Mutating an antibody Fv against a DUF2513 protein

The target is a DUF2513 domain-containing protein from Limnobaculum: MRRAMKRDLELLEVILSKVEQQPQGAPFITNKDFPNRDPALVAAHIQLLCDKHYIMAAQNGDDKWSISRITFDGYDYLELLRESTLT

The starting Fv, numbered sequentially along each chain: VH: QVQLQESGPGLVKPSETLSVTCTVSGGSSGITLDEDGWIRQPPGKGLEWIGSILDGENTFYNPSLKSRVTISVDTSKNQFSLKLSSVTAADTAVYYCARFTLKVVYTSSGKPVVYEAHWGQGTLVTVSS VL: DIQMTQSPSTLSASVGDSVTITCRASQSISDKLAWYQQKPGKAPKLLIYKASILSSGVPSRFSGSGSGTEFTLTISSLQPDDFATYYCQQDYSKTLTFGQGTKLEIK

Backbone model:
């Protein structure tokens, strides 16, 4: 049984930053592209960003996501995360 | 407009747990990042930050109080709460709740990030036997 | 832990004067400094954030400057409504700290 995961604002910023910096034509980002993080935690945070329409992503299984791009609202939220002094 | 109101018992016995609740009403639409915090002020003295919860998730506490402090959120009631354990007379203070907000504001000339601070009126909690 | 030290502790001035309050941080805080005004029996009110940006509705006679470790709040053409206690506050670190306050009194 999967538990509801708490939001980790540092992880949200890391995910959004990686998507923002994706080179044109590169393969879509997956939850496996965050090797120093728990993949299930990354998948839950991708879900949260997708629910908020901050990213465009497709689910390929329970913990398997492909992220195609960041949205305009995603850029705005990323700016707020960076303006806050979370380190 | 965001409004904050503290509530709780005004008198707490030494060694017991002080508890204050903040009710948040109103709000802003759009993309925001909110920090909900507790600040206290002993009578005639300065302000002391107790702790905060950022966007309802990440908690940060004053290191001098950290072992005694818990901040929690009840999103269904638009409330966040402070518990301070093992109180002494030194914990007698006015307790303020506050919301600090970063938000994007849309204007004809740009889309600046604006910082706002909203405070409750404060509630006095006295520690006395 | 970042310590914030204000000077002076008390300042006497007359209506129409210009006054300056100083805040020093124990280490660099970049521009992550706010100034608050507090009147007796009231909650603090945000005046300035990011060292120099006026909060909405704050009169232009208030101004802030500085970066790194030394910051100032200047009130030009002091009004009766400006007699209050002023606090600086850093939000550079995850822990917030306030200065000890400066009481501005009418001469």
């Amino acid at each position: 049984m999967r538990r509801a995961m708490k939001r980790d604002l540092e992880l949200l910023e890391v995910i959004l930053s990686k998507v923002e910096q994706q080179p044109q034509g590169a393969p879509f980002i997956t939850n496996k592209d965050f090797p120093n993080r728990d993949p299930a935690l990354v998948a839950a945070h991708i879900q949260l960003l997708c629910d908020k329409h901050y990213i465009m992503a497709a689910q390929n299984g329970d913990d398997k996501w492909s992220i195609s791009r960041i949205t305009f609202d995603g850029y705005d939220y990323l700016e707020l995360l960076r303006e806050s002094t979370l380190t | 407009q965001v409004q904050l109101q503290e509530s709780g018992p005004g008198l707490v016995k030494p060694s017991e747990t002080l508890s204050v609740t903040c009710t948040v009403s109103g709000g802003s639409s759009g993309i925001t990042l909110d920090e909900d915090g507790w600040i206290r002020q002993p009578p005639g003295k300065g302000l002391e930050w107790i702790g905060s919860i950022l966007d309802g998730e990440n908690t940060f506490y004053n290191p001098s109080l950290k072992s005694r402090v818990t901040i929690s959120v009840d999103t269904s009631k638009n409330q966040f709460s402070l518990k301070l354990s093992s109180v002494t007379a030194a914990d007698t203070a006015v307790y303020y709740c506050a919301r600090f907000t970063l938000k994007v504001v849309y204007t004809s000339s740009g889309k600046p990030v604006v910082y706002e601070a909203h405070w409750g009126q404060g509630t006095l909690v006295t520690v006395s036997s | 832990d970042i310590q914030m030290t204000q000077s002076p502790s008390t300042l006497s001035a007359s209506v129409g004067d210009s006054v300056t309050i100083t805040c020093r941080a124990s280490q660099s805080i970049s521009d992550k400094l706010a100034w608050y005004q507090q009147k007796p029996g009231k909650a603090p009110k945000l005046l300035i954030y990011k060292a120099s940006i006026l909060s909405s509705g704050v009169p232009s006679r208030f101004s802030g400057s500085g970066s790194g470790t030394e910051f100032t709040l200047t009130i030009s053409s002091l009004q009766p409504d400006d007699f209050a206690t002023y606090y600086c506050q850093q939000d550079y670190s995850k822990t917030l700290t306030f200065g000890q306050g400066t009481k501005l009194e009418i001469k």

Every structure and binding effect described here is computed, not measured.

1. Heavy-chain Ile31Asn/Glu57Asp leaves the prediction about level, so the starting design stays. Asn31 trades some of isoleucine's packing for hydrogen bonds to target Tyr54 and the Asp73 backbone. Asp57 keeps a hydrogen bond to the target Arg7 backbone but loses the salt bridge to its side chain. The gains and losses may cancel.

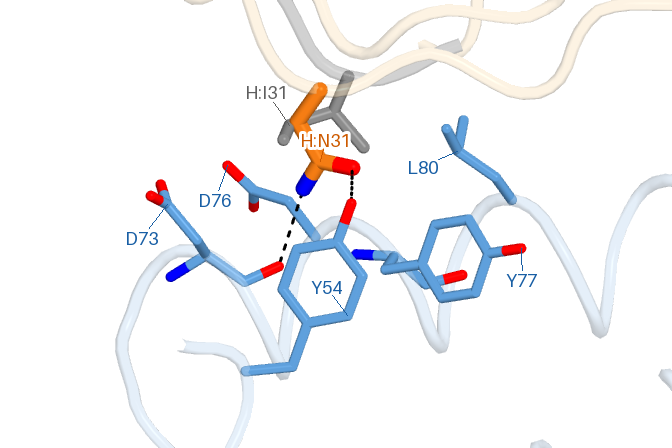
Heavy-chain Ile31Asn, old side chain gray and new orange, with target Tyr54, Asp73 and Tyr77 in blue. The close-ups each come from a single predicted structure, whose polar contacts are dashed; the text counts only contacts that most of the models share.

2. Heavy-chain Leu33Gln/Asn58Arg is strongly disfavored by the calculation. Beforehand, Leu33 rests against target Leu80 and Leu81, and Asn58 hydrogen-bonds to the target Leu9 backbone. The mutant cannot be placed reliably. Polar glutamine may suit those leucines poorly, but either mutation could be responsible.

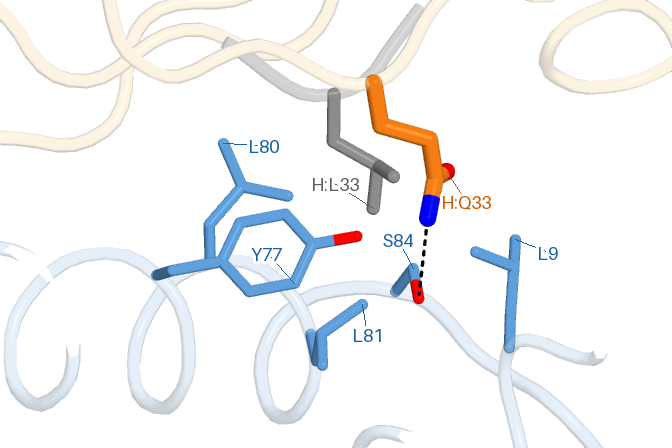
Heavy-chain Leu33Gln, with target Leu9, Leu80 and Leu81.

3. Heavy-chain Ile31Pro/Lys111Arg comes out ahead in the prediction and becomes the best design so far. Proline preserves the packing against target Tyr54, Asp73, Asp76 and Tyr77, and may stiffen CDR-H1. In CDR-H3, arginine's broad charged group bridges target Asp76 and Glu79, where lysine reaches only Asp76. The pose also shifts, costing heavy-chain Glu57 its bonds to target Arg7, and neither mutation can be credited alone.

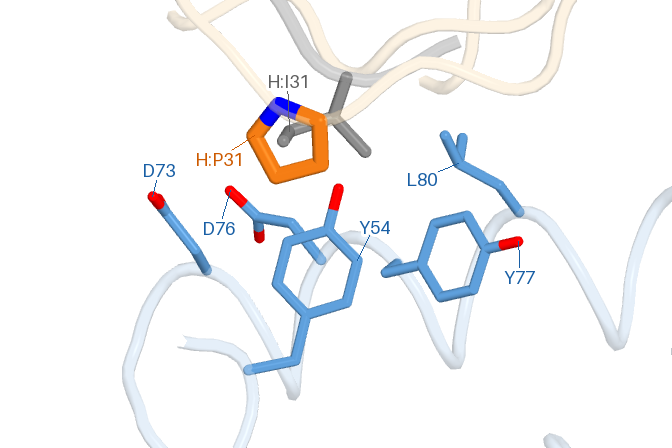
Heavy-chain Ile31Pro, with target Tyr54, Asp73, Asp76 and Tyr77.

4. Light-chain Tyr92Asp has no clear predicted effect and is dropped. Neither side chain at this CDR-L3 position makes lasting contact with the target, which probably explains the tolerance.

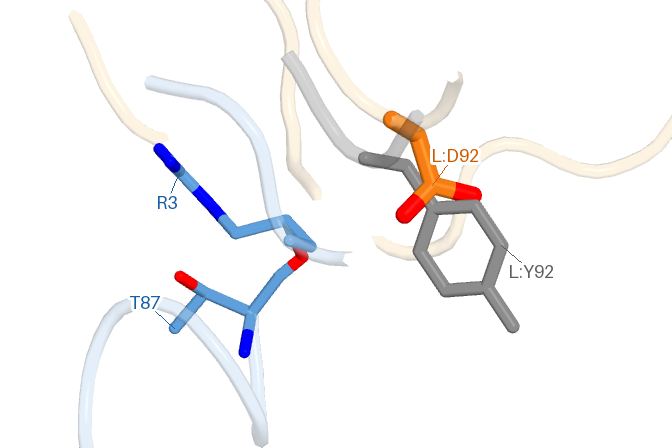
Light-chain Tyr92Asp, with target Arg3 and Thr87.

5. Heavy-chain Asn58Arg/Leu102Val is expected to be a weaker binder. Arg58 exchanges a hydrogen bond to the target Arg7 backbone for a salt bridge with Asp8. In CDR-H3, the shorter Val102 gives up packing against target Glu83 and Ser84 and only grazes Leu80. Light-chain Lys50 also loses its salt bridge to target Glu83, so the losses along this helix may outweigh the new charge pair.

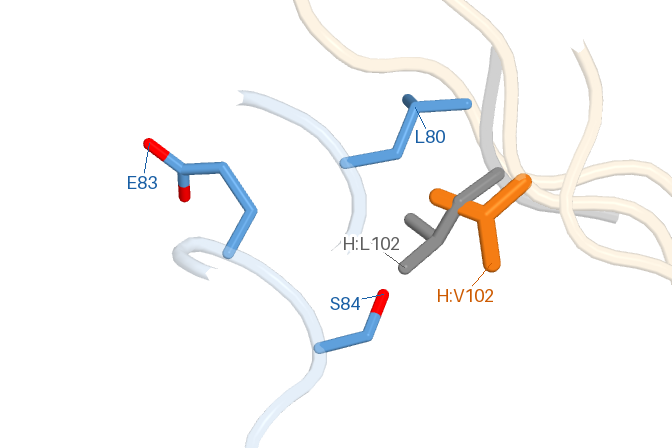
Heavy-chain Leu102Val, with target Leu80, Glu83 and Ser84.

6. Heavy-chain Pro31Tyr/Thr59Gln falls far behind in the prediction, with no dependable binding geometry. Thr59 only brushes target Lys6, whereas Pro31 nestles against target Tyr54 and Tyr77. Crowding by the new aromatic ring is a plausible cause, though it is not isolated.

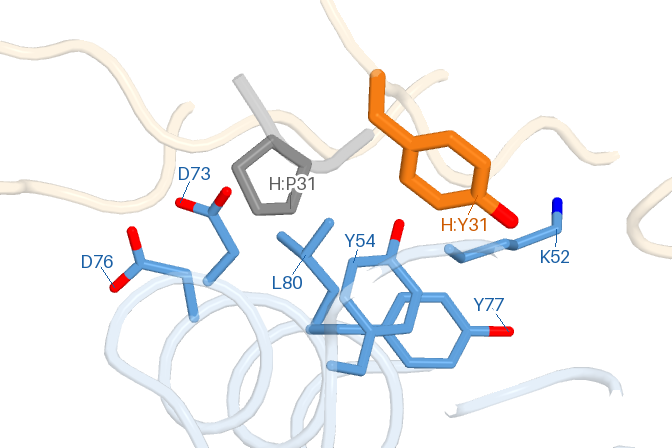
Heavy-chain Pro31Tyr, with target Tyr54, Asp73 and Tyr77.

7. Heavy-chain Leu33Phe ties with the best design so far in the calculation and is not kept. The ring retains target Leu9 and reaches Leu81, Ser84 and Leu86, but leaves Leu80, while heavy-chain Leu54 loses target Leu9. The extra bulk seems to redistribute the packing without improving it.

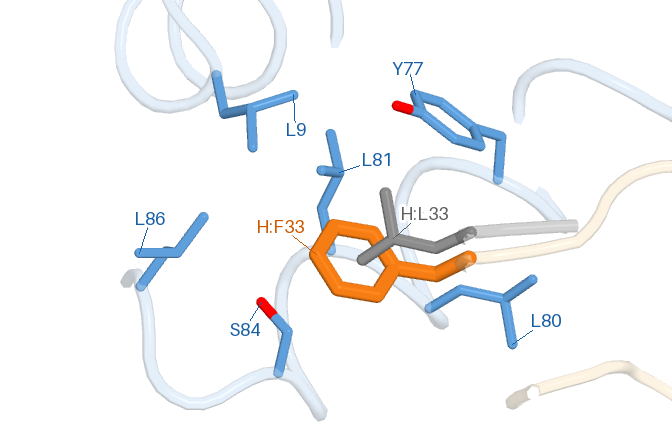
Heavy-chain Leu33Phe, with target Leu9, Leu80, Leu81 and Leu86.

8. Heavy-chain Leu33Ile is favored by the calculation and is carried forward. Isoleucine holds on to target Leu9 and Leu80 and adds Met5, Tyr77 and Leu81. It is the same size as leucine but branches closer to the backbone, so shape appears to matter more than bulk on this hydrophobic patch.

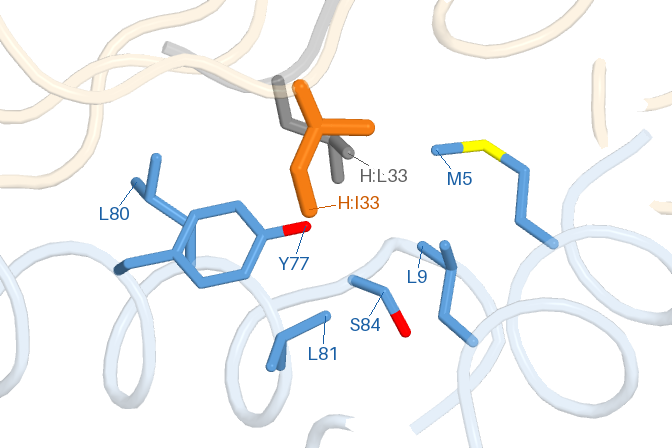
Heavy-chain Leu33Ile, with target Met5, Leu9, Tyr77, Leu80 and Leu81.

9. For heavy-chain Glu35Pro/Val113Pro, the predicted effect is strongly negative. Glu35 originally pairs with target Arg2, and Val113 lies against target Glu79, Leu80 and Glu83. No trustworthy pose emerges for the mutant. Each proline removes a backbone NH and restricts the chain, so either might distort its loop.

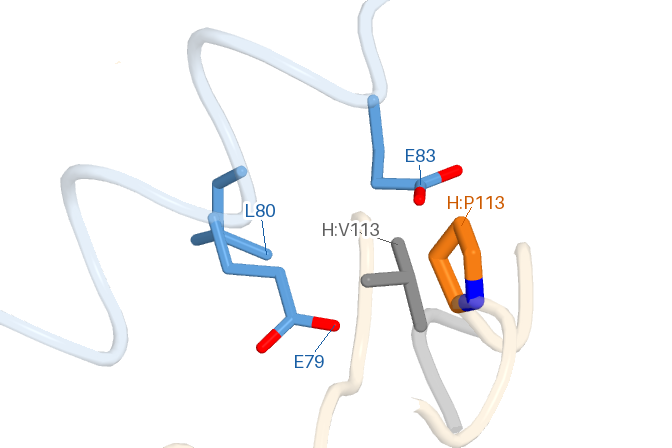
Heavy-chain Val113Pro overlaid on the earlier pose, with target Glu79, Leu80 and Glu83.

10. Heavy-chain Val104Ile/Tyr115Gln comes out about even in the prediction and is set aside. Ile104 adds target Glu79 to valine's contacts with Asp76 and Leu80, while Gln115 loses tyrosine's glancing contact with target Arg2. Both look like minor adjustments to CDR-H3.

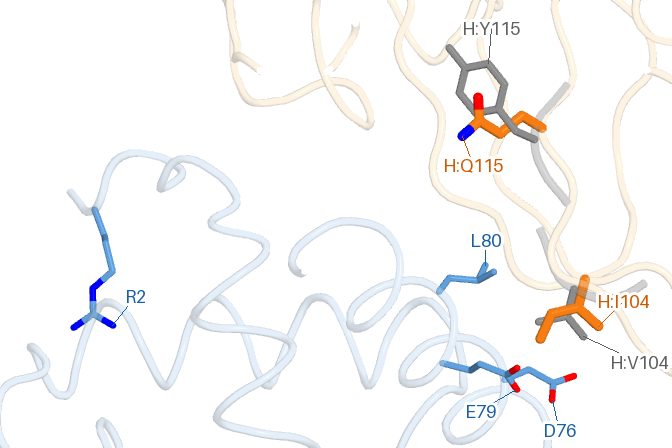
Heavy-chain Val104Ile/Tyr115Gln, with target Arg2, Asp76, Glu79 and Leu80.

11. Heavy-chain Val104Ile alone is also neutral in the calculation, so valine stays. The extra carbon again brings contact with target Glu79, suggesting that valine already supplies the useful packing here.

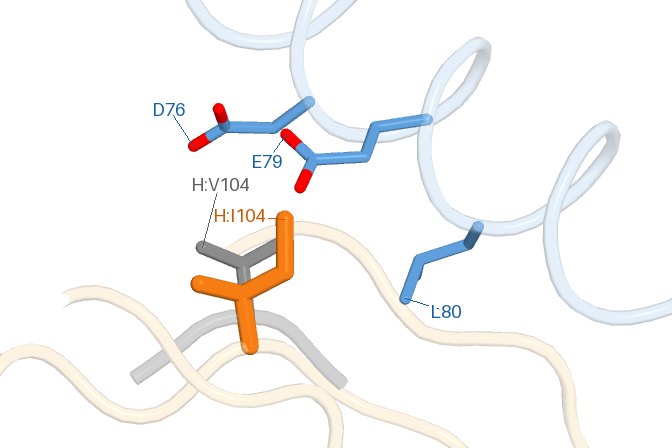
Heavy-chain Val104Ile, with target Asp76, Glu79 and Leu80.

12. Light-chain Lys32Phe leaves predicted binding essentially unchanged and is not adopted. This CDR-L1 lysine only skims target Leu86, whereas phenylalanine lies against target Arg2 and Arg3. Contacts elsewhere both form and break, perhaps offsetting any gain.

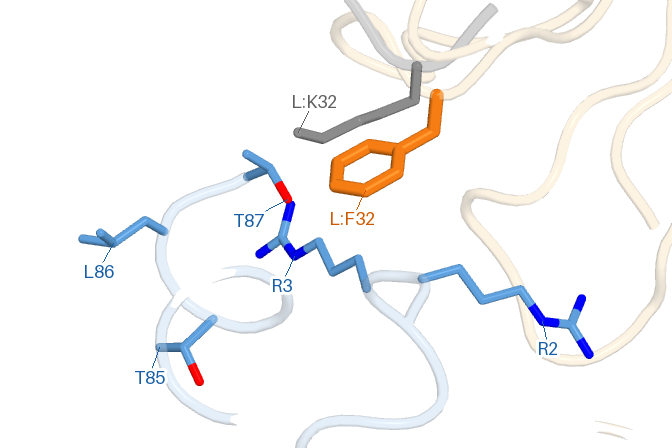
Light-chain Lys32Phe, with target Arg2, Arg3 and Leu86.

13. Heavy-chain Pro31Asn/Val104Ile is expected to be a much weaker binder. Asn31 hydrogen-bonds to target Tyr54 and the Asp73 backbone but loses Tyr77, and the pose shifts. Ile104 still meets target Asp76 and Leu80 and is neutral alone, which points to position 31. Since asparagine is tolerated in mutant 1, the penalty may reflect this later design's reliance on proline's loop shape more than any dislike of polarity.

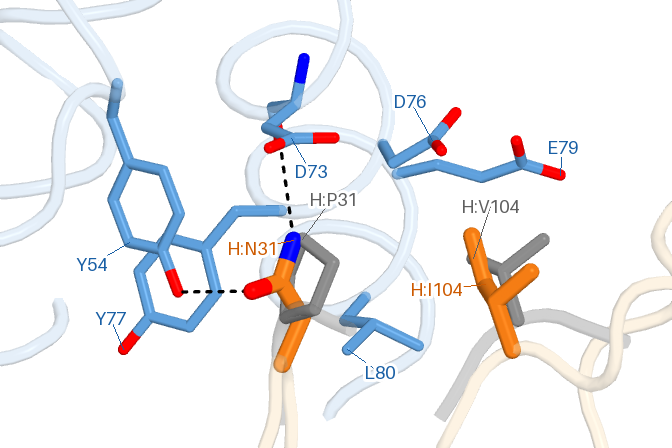
Heavy-chain Pro31Asn/Val104Ile, with target Tyr54, Asp73, Tyr77 and Leu80.

14. Heavy-chain Glu57Asp with light-chain Lys94Arg has a positive predicted effect, and both are kept. Glu57 has no stable partner by this point, but in a shifted pose Asp57 hydrogen-bonds to target Lys6 and Arg7 and forms a salt bridge with Arg7. Heavy-chain Asp55 and Asn58 gain hydrogen bonds to that arginine too. Light-chain residue 94 leaves target Ala4 and only grazes Leu9 and Ser84. The CDR-H2 network is a likely explanation, yet Glu57Asp brings no net gain in mutant 1, so the credit belongs to the pair.

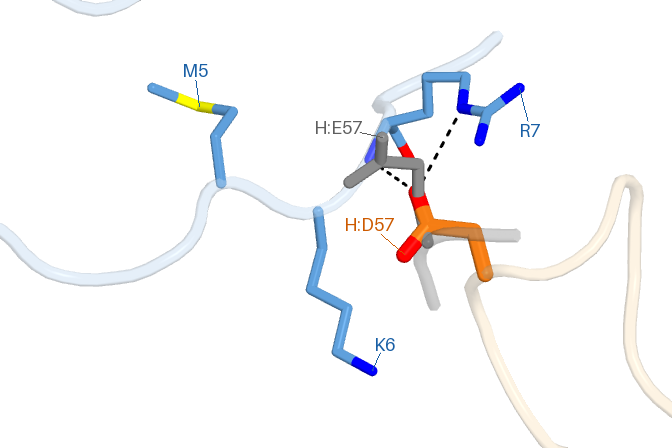
Heavy-chain Glu57Asp, with target Met5, Lys6 and Arg7.

15. Heavy-chain Gly56Asp is disfavored by the calculation. Glycine has no steady contact, while aspartate presses against target Arg7 and Leu9. However, heavy-chain Asp57 loses both hydrogen bonds to the target, and heavy-chain Leu54 loses target Leu9. Glycine's small size or backbone freedom may be what lets its neighbors settle into place.

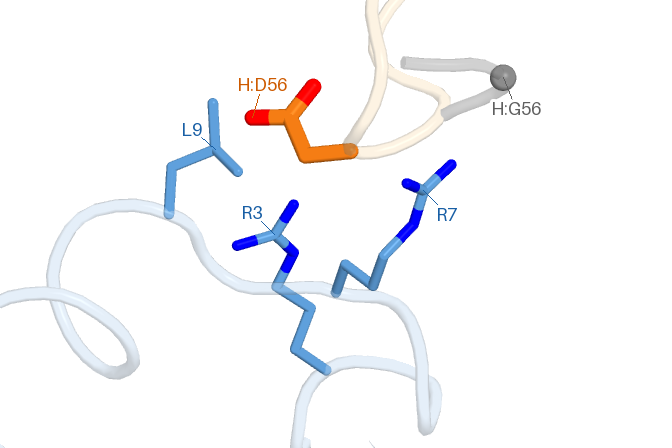
Heavy-chain Gly56Asp, the earlier binder overlaid on the new pose, with target Arg7 and Leu9.

16. Heavy-chain Leu102His with light-chain Lys32His comes out far behind in the prediction. Leucine's packing against target Glu83 and Ser84 disappears, as does lysine's hydrogen bond to the Glu83 backbone. The histidines make only faint contact with target Leu80 and Leu86, respectively. As in mutant 5, loosening the hold around Glu83 seems costly, though neither mutation is tested alone.

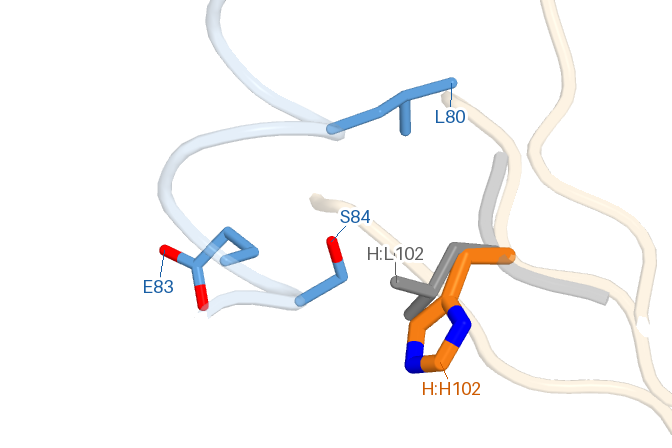
Heavy-chain Leu102His, with target Leu80, Glu83 and Ser84.

17. For heavy-chain Gly56Asp with light-chain Asp91Arg, the predicted effect is negative. Asp56 again meets target Arg7 and Leu9, while heavy-chain Asp57 loses its hold on target Lys6. Light-chain residue 91 goes from no stable contact to brushing target Leu86 and Thr87, apparently too little to compensate.

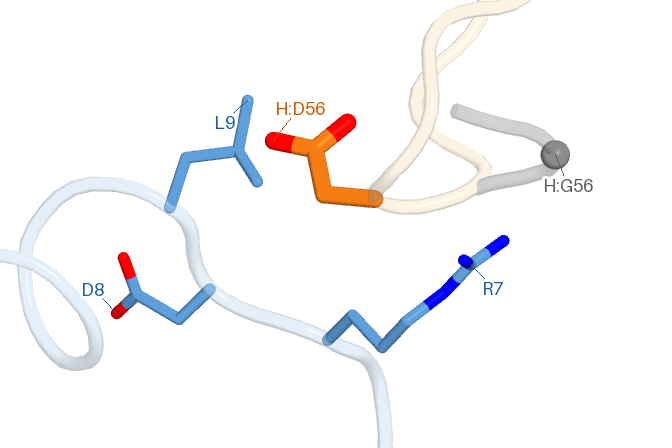
Heavy-chain Gly56Asp, the earlier binder overlaid on the new pose, with target Arg7, Asp8 and Leu9.

18. Light-chain Ser55Gln is neither favored nor disfavored by the calculation, and serine stays. This CDR-L2 position does not engage the target with either side chain.

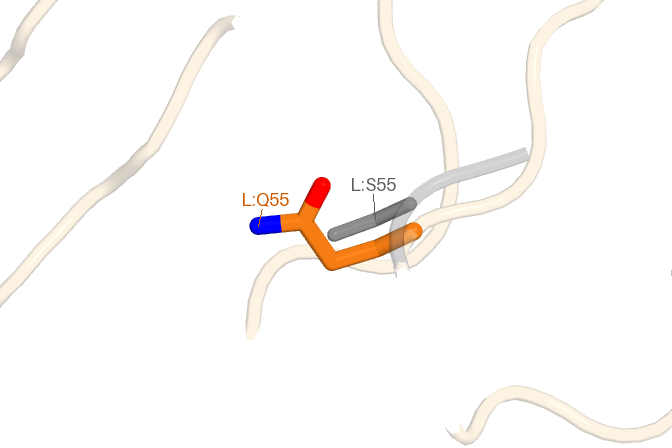
Light-chain Ser55Gln, with no target residue near enough to show.

Mutant 14 is the best overall, carrying heavy-chain Ile31Pro/Leu33Ile/Glu57Asp/Lys111Arg and light-chain Lys94Arg. It comes out far ahead of the start in the prediction, with moderate confidence in its modelled interface.

Its sequence: VH: QVQLQESGPGLVKPSETLSVTCTVSGGSSGPTIDEDGWIRQPPGKGLEWIGSILDGDNTFYNPSLKSRVTISVDTSKNQFSLKLSSVTAADTAVYYCARFTLKVVYTSSGRPVVYEAHWGQGTLVTVSS VL: DIQMTQSPSTLSASVGDSVTITCRASQSISDKLAWYQQKPGKAPKLLIYKASILSSGVPSRFSGSGSGTEFTLTISSLQPDDFATYYCQQDYSRTLTFGQGTKLEIK

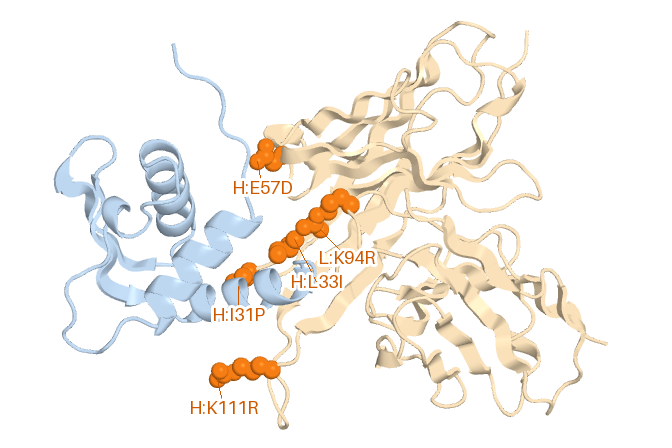
The final complex, target pale blue and binder pale orange, with mutated side chains as orange spheres.

The predictions favor compact nonpolar side chains against the target's helical face. That means heavy-chain Pro31 against target Tyr54, Asp73 and Tyr77, and heavy-chain Ile33 against target Tyr77, Leu80 and Leu81. Heavy-chain Leu102, Val104 and Val113 cover the target from Asp76 to Ser84. Polar partners border this patch: heavy-chain Tyr106 hydrogen-bonds to target Asp76, and light-chain Lys32 and Lys50 hold target Glu83. Neither introduced arginine makes a firm final contact, so their value is uncertain.

At the target's basic Lys6 and Arg7 loop, the predictions favor short acidic or polar residues at heavy-chain positions 55, 57 and 58, with Gly56 between them and Leu54 against target Leu9. They argue against aspartate at heavy-chain position 56 and, from paired mutations only, against replacing heavy-chain Pro31 or Leu102, making position 33 polar, or putting prolines at 35 and 113. Added bulk or an extra contact is not enough by itself to improve predicted binding.